Q: The starting design is a nanobody against an HTH cro/C1-type domain-containing protein from Lawsonella.

Target: MNINAEFRALKQLSGLTSQHIADKFDVGLRTAQRYETEYTPRSEIMEYLRSIVEDDTQYVEEVLDGIEADIHEANEQLGEVRNPGAVRLLRYLNSHYYYQANGVEAIPYERYTARLGRIISALILDGYEIEYEYYTTEEG

Starting design: QVQLQESGGGLVQAGGSLRLSCAASGSIFIINFMGWYRQAPGKQREFVAISIPRDTNYAGSVKGRFTISRDNAKNTVYLQMNSLEPEDTAVYYCNVFFLAQHYWGQGTQVTVSA

Structure prediction before any mutation:
């Protein structure tokens, strides 16, 4: 097993940046970047990334289960079983709008977008049509 | 984690119109099922209308008079109520299905006088 390849895979899957890791573990940015290739990542950094990916995987599964439950409940309201056709998915235009809406204590924007990408991928594989929209905060 | 704010209720004479609004806030990135219920004095809460991705549905008693619509960018659902009758008098509740949970607003009073 190659620990640097695992670090790169976990970083990619979590969406977390080298800068985030550098800041969180008080290492230099160059050091954090080199964990992908040549420096051995500290065990606490690997444990952190593994836990993030595990938590995000569970979150994705819970969201997918919730969407199916929502569709079932809506079909009960309709009094018939329908293919819902589409799922509407709201996105932020950029990190500025993300933090404005969710606060500076929210998970990193890059992690949020990576996790959302996993949800989108699963919905596509399950045959859902997806309708995308950007959040707006302005009165029209 | 989802908060709903209804508005637009009030007193109106029979034959009049009102428009209800419900804005959803919180960490909501998928909301596809929003609707309205109402509860008249001494009665159980009843279904009024629901908006789903490609369709709407209405209780038979309001079909043709009420129209549900939504602004997805604002996570807001509307209920346009026309040709109001005294029997429409109720507290109207916004309902959102989000990730296997129902969220309810505080309710807004609609009173239709003869």
């Amino acid at each position: 097993m190659n620990i640097n390849a695992e670090f790169r895979a976990l970083k990619q899957l979590s969406g977390l940046t080298s800068q985030h890791i550098a800041d969180k573990f008080d290492v230099g940015l160059r050091t954090a970047q080199r964990y992908e290739t040549e420096y051995t990542p500290r065990s606490e950094i690997m444990e952190y990334l593994r836990s993030i990916v595990e938590d995000d995987t569970q979150y994705v599964e819970e969201v997918l289960d919730g969407i199916e439950a929502d569709i079932h409940e809506a079909n009960e309201q309709l009094g018939e079983v329908r293919n819902p056709g589409a799922v509407r998915l709201l996105r932020y235009l950029n990190s500025h709008y993300y933090y404005q809406a969710n606060g500076v204590e929210a998970i990193p924007y890059e992690r949020y977008t990576a996790r959302l990408g996993r949800i989108i991928s699963a919905l596509i594989l399950d045959g859902y049509e997806i309708e995308y929209e950007y959040y707006t905060t302005e009165e029209g | 984690q989802v908060q709903l704010q209804e508005s637009g209720g009030g007193l109106v004479q029979a034959g009049g119109s009102l428009r209800l609004s419900c804005a959803a806030s919180g960490s909501i990135f998928i909301i596809n099922f929003m609707g309205w219920y109402r509860q008249a004095p001494g009665k159980q809460r009843e279904f009024v209308a629901i908006s789903i991705p490609r369709d709407t549905n209405y209780a038979g008693s309001v079909k043709g008079r009420f129209t549900i619509s939504r602004d997805n960018a604002k996570n807001t659902v509307y209920l346009q109520m026309n040709s109001l009758e005294p029997e429409d008098t109720a507290v109207y509740y916004c309902n959102v299905f989000f990730l296997a949970q129902h969220y309810w607003g505080q309710g807004t009073q609609v009173t239709v006088s003869a």

How does it sit?

A: Every structure and outcome here is computed, not measured. With each chain numbered sequentially, CDR1 residues F29 and I30 cover a hydrophobic patch that includes target V63, I67 and L89, and the F29 backbone pairs with target L90. CDR2 meets target L78 and forms salt bridges to target R82 and E129. CDR3 lies along the target helix bearing D70 and E73. Each variant is compared with the parent, the best design so far.

Q: What does I28R+F29Y+D55A do?

A: Predicted affinity falls sharply, and the nanobody cannot be placed reliably. The changes bring a charge and a hydroxyl toward the hydrophobic patch and remove the acid that pairs with target R82. Any of them could be responsible.

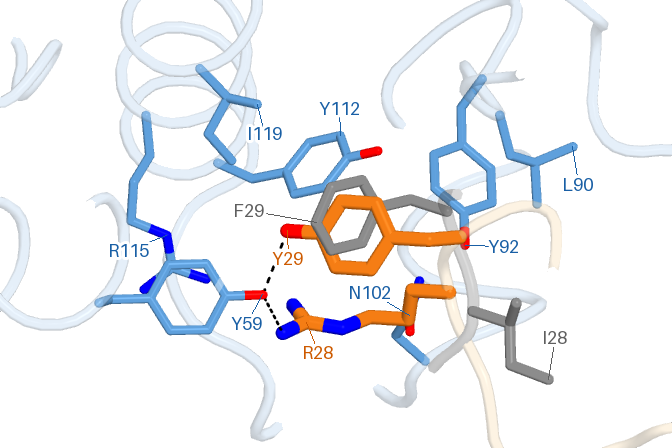
F29Y and I28R near target Y59, L90 and I119, with old side chains gray, new ones orange and target residues blue. Only one of the repeated predictions is pictured each time, with dashes for its possible hydrogen bonds; the text goes by what most predictions agree on, which may be fewer bonds.

Q: And I28V+F33W+R54S+D55E?

A: It is predicted to be very damaging, with no dependable pose. Tryptophan may be too bulky where F33 meets target D70, I71 and A74, and serine cannot reproduce the R54 salt bridge to target E129, but the effects cannot be separated.

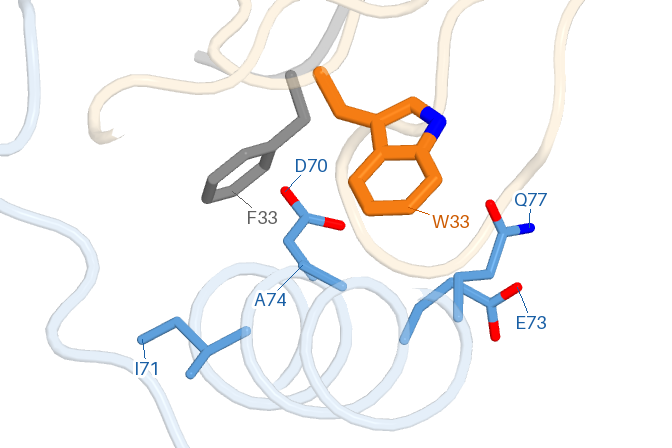
F33W beside target D70, I71 and A74.

Q: How does F33L+I52V+N57K+Q101K fare?

A: Predicted affinity rises, and this becomes the parent. The smaller L33 rests against target E73 and A74. V52 and K57 both keep contact with target L78, and the long lysine adds a hydrogen bond to the backbone of target Q77. K101 has no lasting partner. The new bond may help, though no change is isolated.

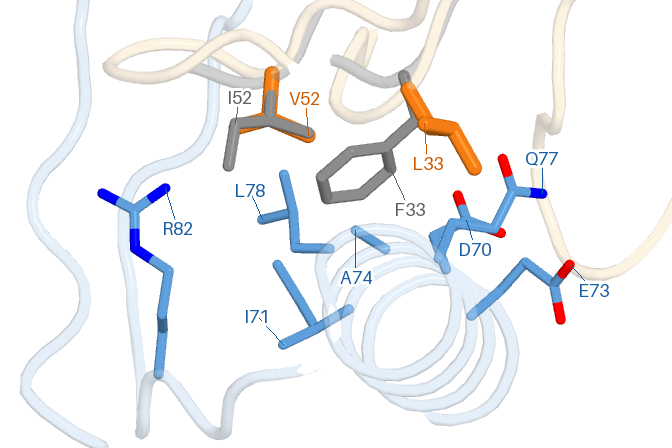
F33L and I52V with target E73, A74 and L78.

Q: What about F98E?

A: Computed binding goes down. Both side chains only graze target D70, so the contacts explain little. An acid near that aspartate may be unwelcome in this pose.

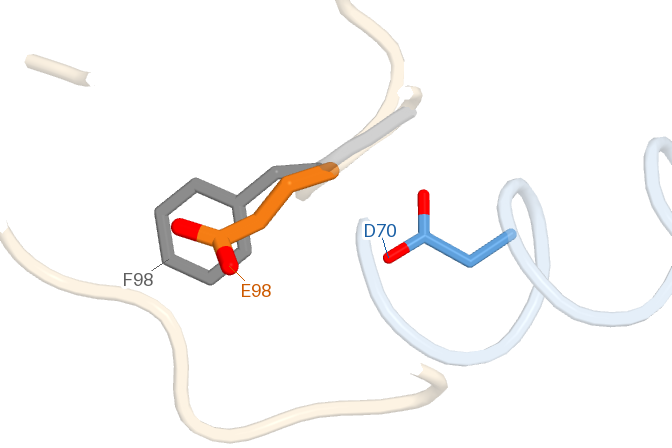
F98E next to target D70.

Q: And D55W?

A: This is predicted to weaken binding. Tryptophan still touches target R82 but gives up the salt bridge, and binder L33, I50 and V52 lose contacts at target A74 or L78. Those losses appear to outweigh removing an acid from near target E80.

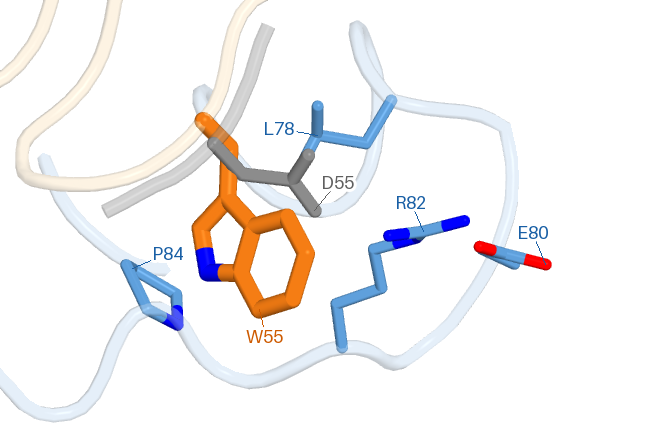
D55W among target L78, E80 and R82.

Q: What comes of P53N+R54G+K57E+F98Y?

A: Predicted affinity decreases. N53 trades proline's nonpolar contact with target A86 and V87 for a hydrogen bond to the A86 backbone, and G54 drops the salt bridge to target E129. E57 pairs with target R82 but loses the bond to target Q77, while Y98 stays peripheral. The new polar contacts seemingly fail to repay the losses.

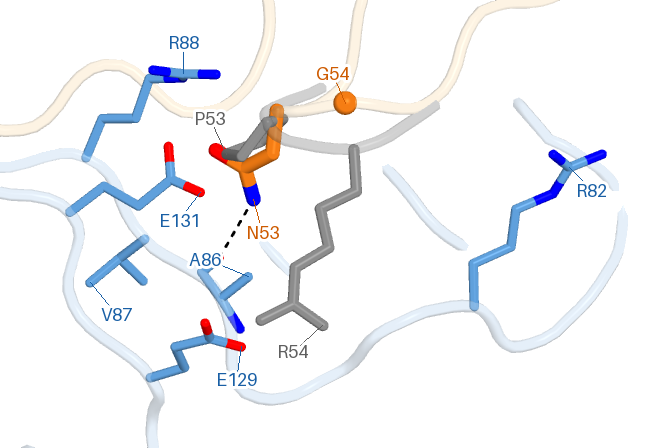
P53N and R54G with target A86, V87 and E129.

Q: How about I31W+N32I+F97K?

A: It is predicted to be tolerated, without a gain, so the parent stays. W31 keeps the backbone bond to target R88, I32 extends to target I67 and I71, and K97 forms a salt bridge with target E73. Binder Y37 loses its hydrogen bond to target Q77, which may partly offset these additions.

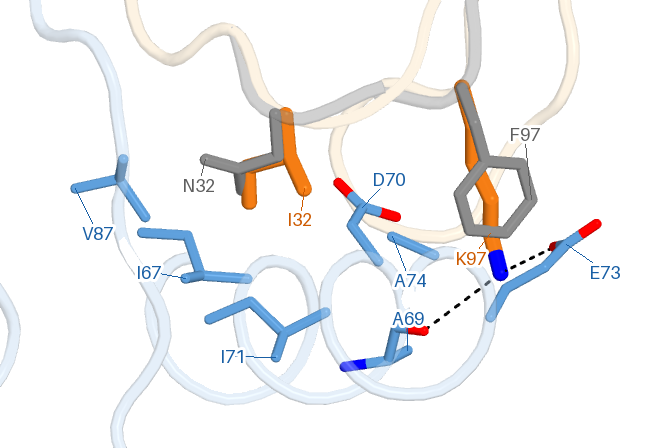
N32I and F97K near target I67, I71 and E73.

Q: What does N32K do?

A: Computed binding drops steeply, and no reliable placement emerges. N32 lies against target D70 and V87. A lysine might seem to suit the aspartate, but it may be too long for the space.

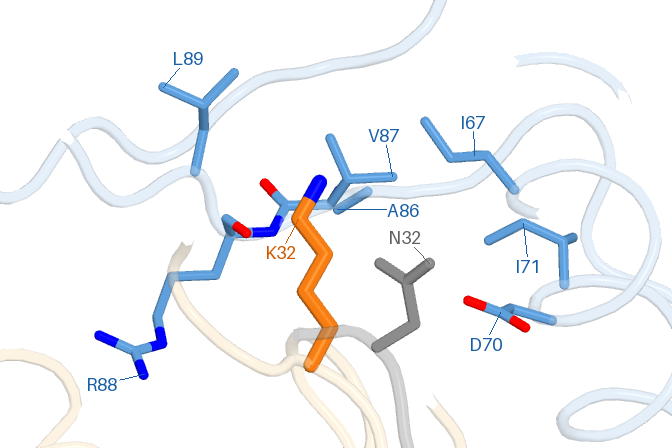
N32K, laid onto the parent's pose, with target D70 and V87.

Q: And I30L+L33M+F97Y?

A: Predicted affinity falls. L30 keeps target I67 but exchanges L89 for V87, M33 shifts from target E73 toward Q77, and Y97 keeps the ring's partners. Binder Y37 and P53 also lose contacts, suggesting that even conservative changes of shape can disturb the fit.

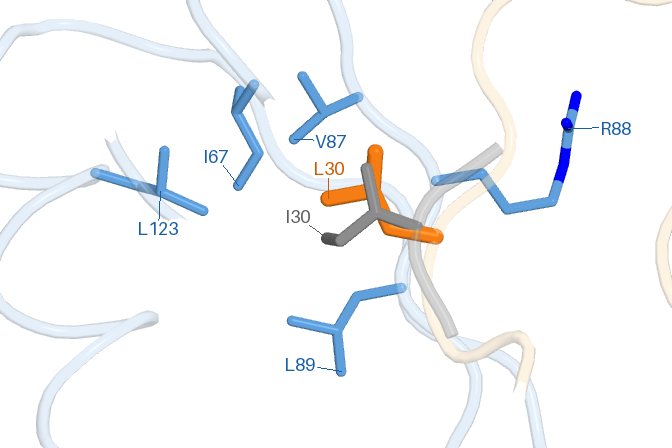
I30L among target I67, V87 and L89.

Q: What happens with P53D?

A: It is predicted to strengthen binding and is carried forward. Proline's contact with target A86 and V87 gives way to a faint touch on target R88, and the pose shifts. Binder I28 takes over from F29 in backbone pairing with target L90 and also meets target V63, while binder S27 bonds to target Y135. The benefit may come from this repositioning of CDR1 more than from the aspartate's own contact.

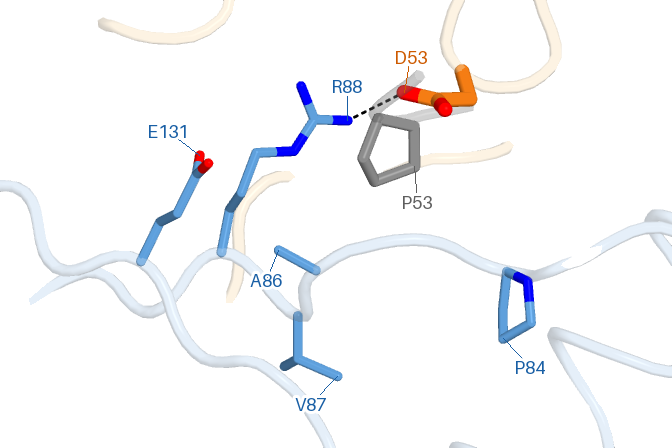
P53D beside target A86, V87 and R88.

Q: What does F98E do on this parent?

A: Computed binding is essentially unchanged, and the change is not kept. Phenylalanine only skims target D70, and glutamate puts a like charge near it. Binder I28 gains target L116 as F29 loses target R88. The cost of this change apparently depends on the pose.

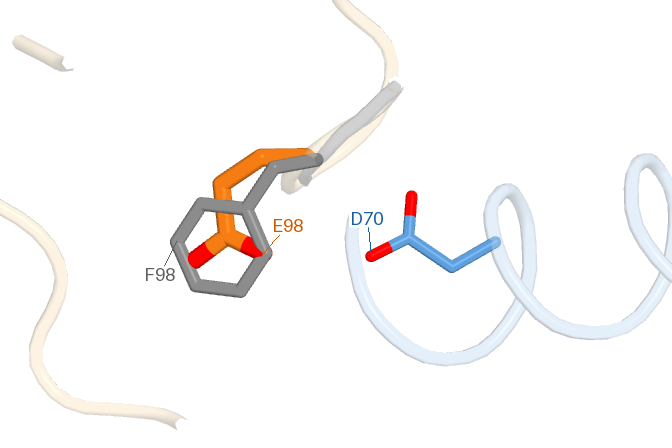
F98E alongside target D70.

Q: And L99P?

A: Predicted affinity falls a long way, leaving no credible pose. L99 lies against target V63, G66 and I67, and its backbone hydrogen-bonds to target D70. Proline lacks an amide hydrogen and constrains the loop, so it probably disrupts both roles.

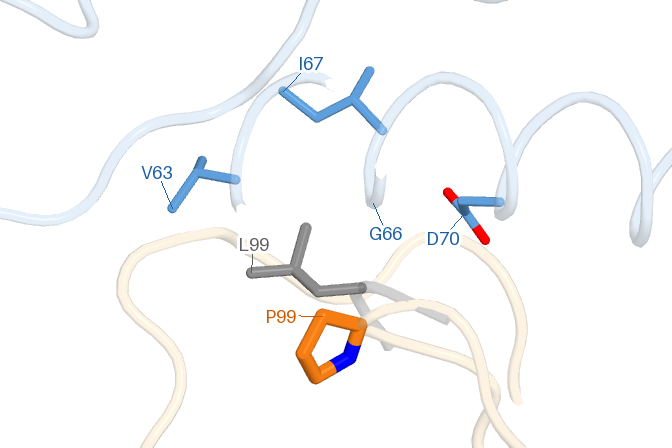
L99P with target V63, G66, I67 and D70.

Q: What about L99Q?

A: That is predicted to be damaging. Glutamine keeps the backbone bond to target D70 but loses target I67, and binder F29 loses contacts too. Since the bond survives, leucine's nonpolar side chain seems to matter in itself.

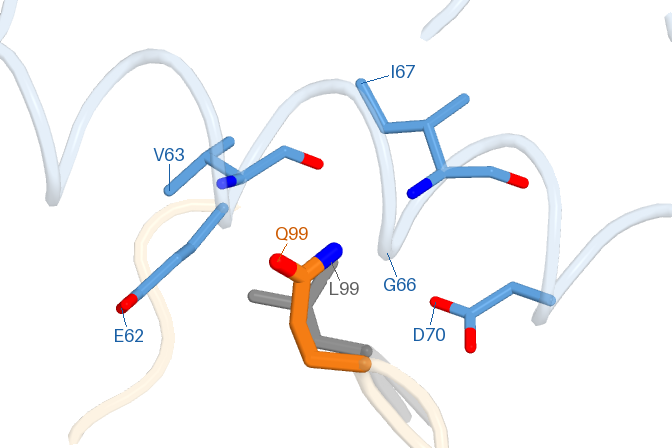
L99Q near target V63, I67 and D70.

Q: How does N32A+F97Y+H102D fare?

A: Predicted affinity holds about level, and the parent stays. Binder positions 32 and 102 have no persistent target contact before or after, and Y97 covers target D70 and E73 as phenylalanine does. That may be why little changes.

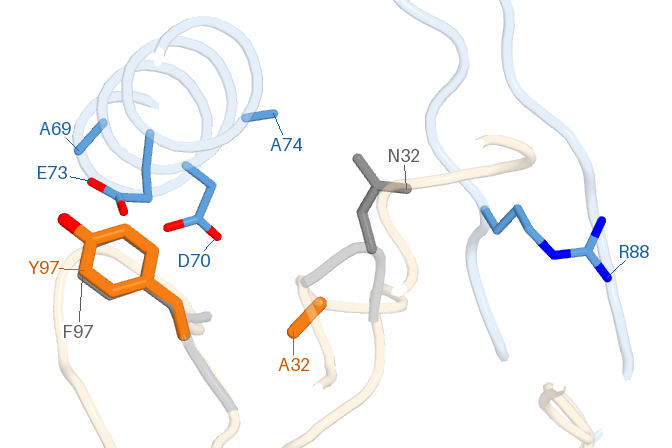
F97Y and N32A with target D70, E73 and R88.

Q: And F29Y+N32D+F97I+F98I?

A: Computed binding goes down sharply. Y29 leaves the pocket around target V63, I67, V87 and L89 and hydrogen-bonds to target Y59, while binder I28 loses its pairing with target L90. I97 only brushes the helix, and D32 and I98 hardly engage. A hydroxyl ill-suited to the pocket is a plausible cause, though not an isolated one.

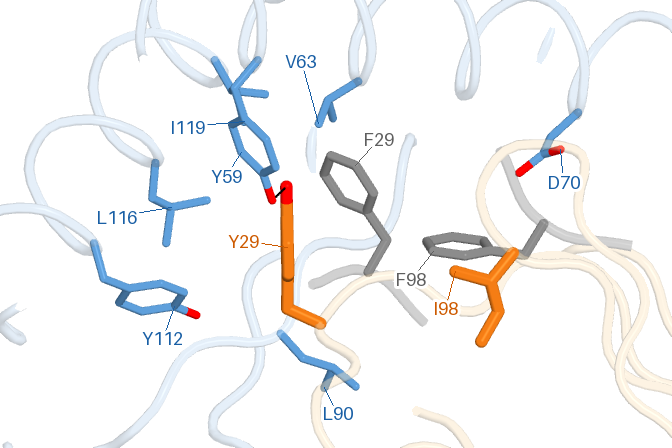
F29Y and F98I with target Y59, D70, L90 and L116.

Q: What about F97Y+F98E+A100G?

A: It is predicted to be advantageous and becomes the parent. Y97 still lies over target D70 and E73, E98 stays marginal, and G100 keeps the backbone bond to target D70. The contacts do not explain the gain. Glycine may let the loop relax, but it is never tested alone.

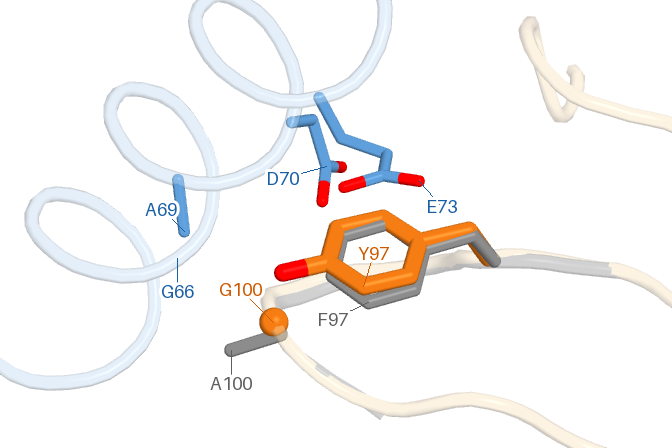
F97Y and A100G along target G66, D70 and E73.

Q: What comes of F29L+I30F+D53G+L99Y?

A: Predicted affinity decreases greatly, with no trustworthy placement. The variant removes the F29 ring from its pocket and enlarges I30 and L99, both already against the target. It also removes the salt bridge that D53 makes with target R88 in this parent. Which matters most is unclear.

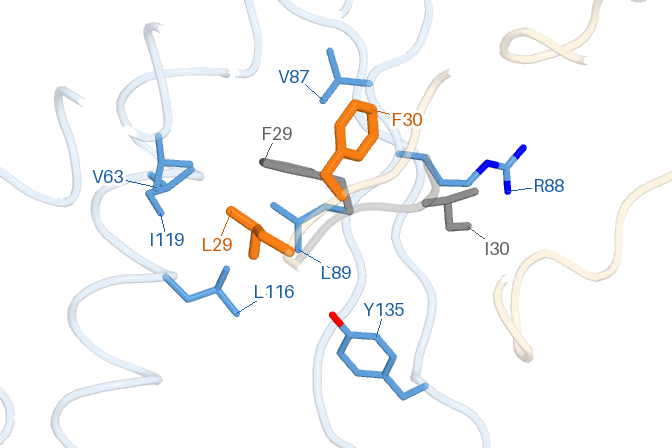
F29L and I30F near target V63, V87, R88 and L89.

Q: And I28T+I50K+Y97Q?

A: This is predicted to weaken binding severely. T28 keeps the backbone pairing with target L90 but loses target V63. K50 adds a hydrogen bond to its existing neighbor, target Q77, and Q97 replaces ring contact at target D70 with a hydrogen bond. Together, these polar side chains seem poor substitutes for nonpolar surface.

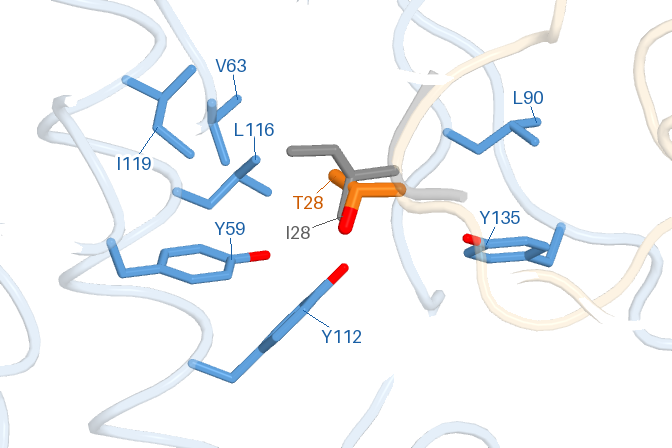
I28T beside target V63, L90 and Y135.

Q: Which design is best overall?

A: The one carrying F33L+I52V+P53D+N57K+F97Y+F98E+A100G+Q101K. Its predicted binding is far better than the starting design's, with moderate confidence in the modelled interface.

Final design: QVQLQESGGGLVQAGGSLRLSCAASGSIFIINLMGWYRQAPGKQREFVAISVDRDTKYAGSVKGRFTISRDNAKNTVYLQMNSLEPEDTAVYYCNVYELGKHYWGQGTQVTVSA

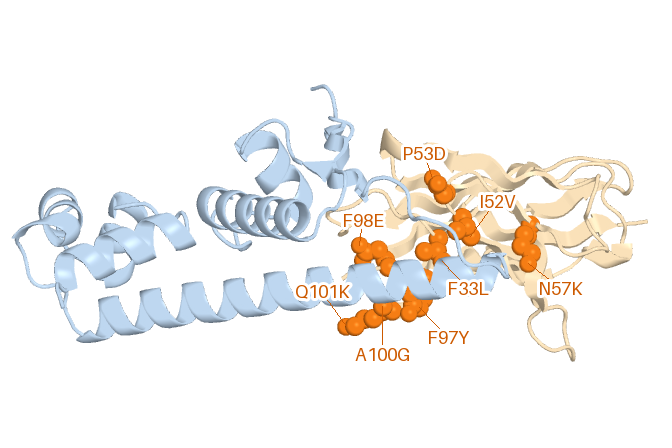
The final complex, with the target pale blue, the binder pale orange and side chains that differ from the start as orange spheres.

Q: What does this target want from a binder?

A: The predictions favor a nonpolar core, with binder I28, F29 and L99 covering the patch formed by target V63, I67, V87 and L89. Backbone hydrogen bonds flank it, from binder I28 and I30 to target L90 and R88, and from binder L99 and G100 to target D70.

Along the helix, they favor an aromatic ring at binder position 97 over target D70 and E73, and modest aliphatic side chains at binder positions 33, 50 and 52 against target A74, Q77 and L78. Charges suit CDR2, where D53 and D55 pair with target R88 and R82, and K57 reaches the backbone of target Q77.

They disfavor proline or glutamine at binder position 99, tryptophan at 55 and, at least in the earlier pose, lysine at 32. Tyrosine at 29 and polar residues at 28 also look risky, although that evidence comes only from combined changes.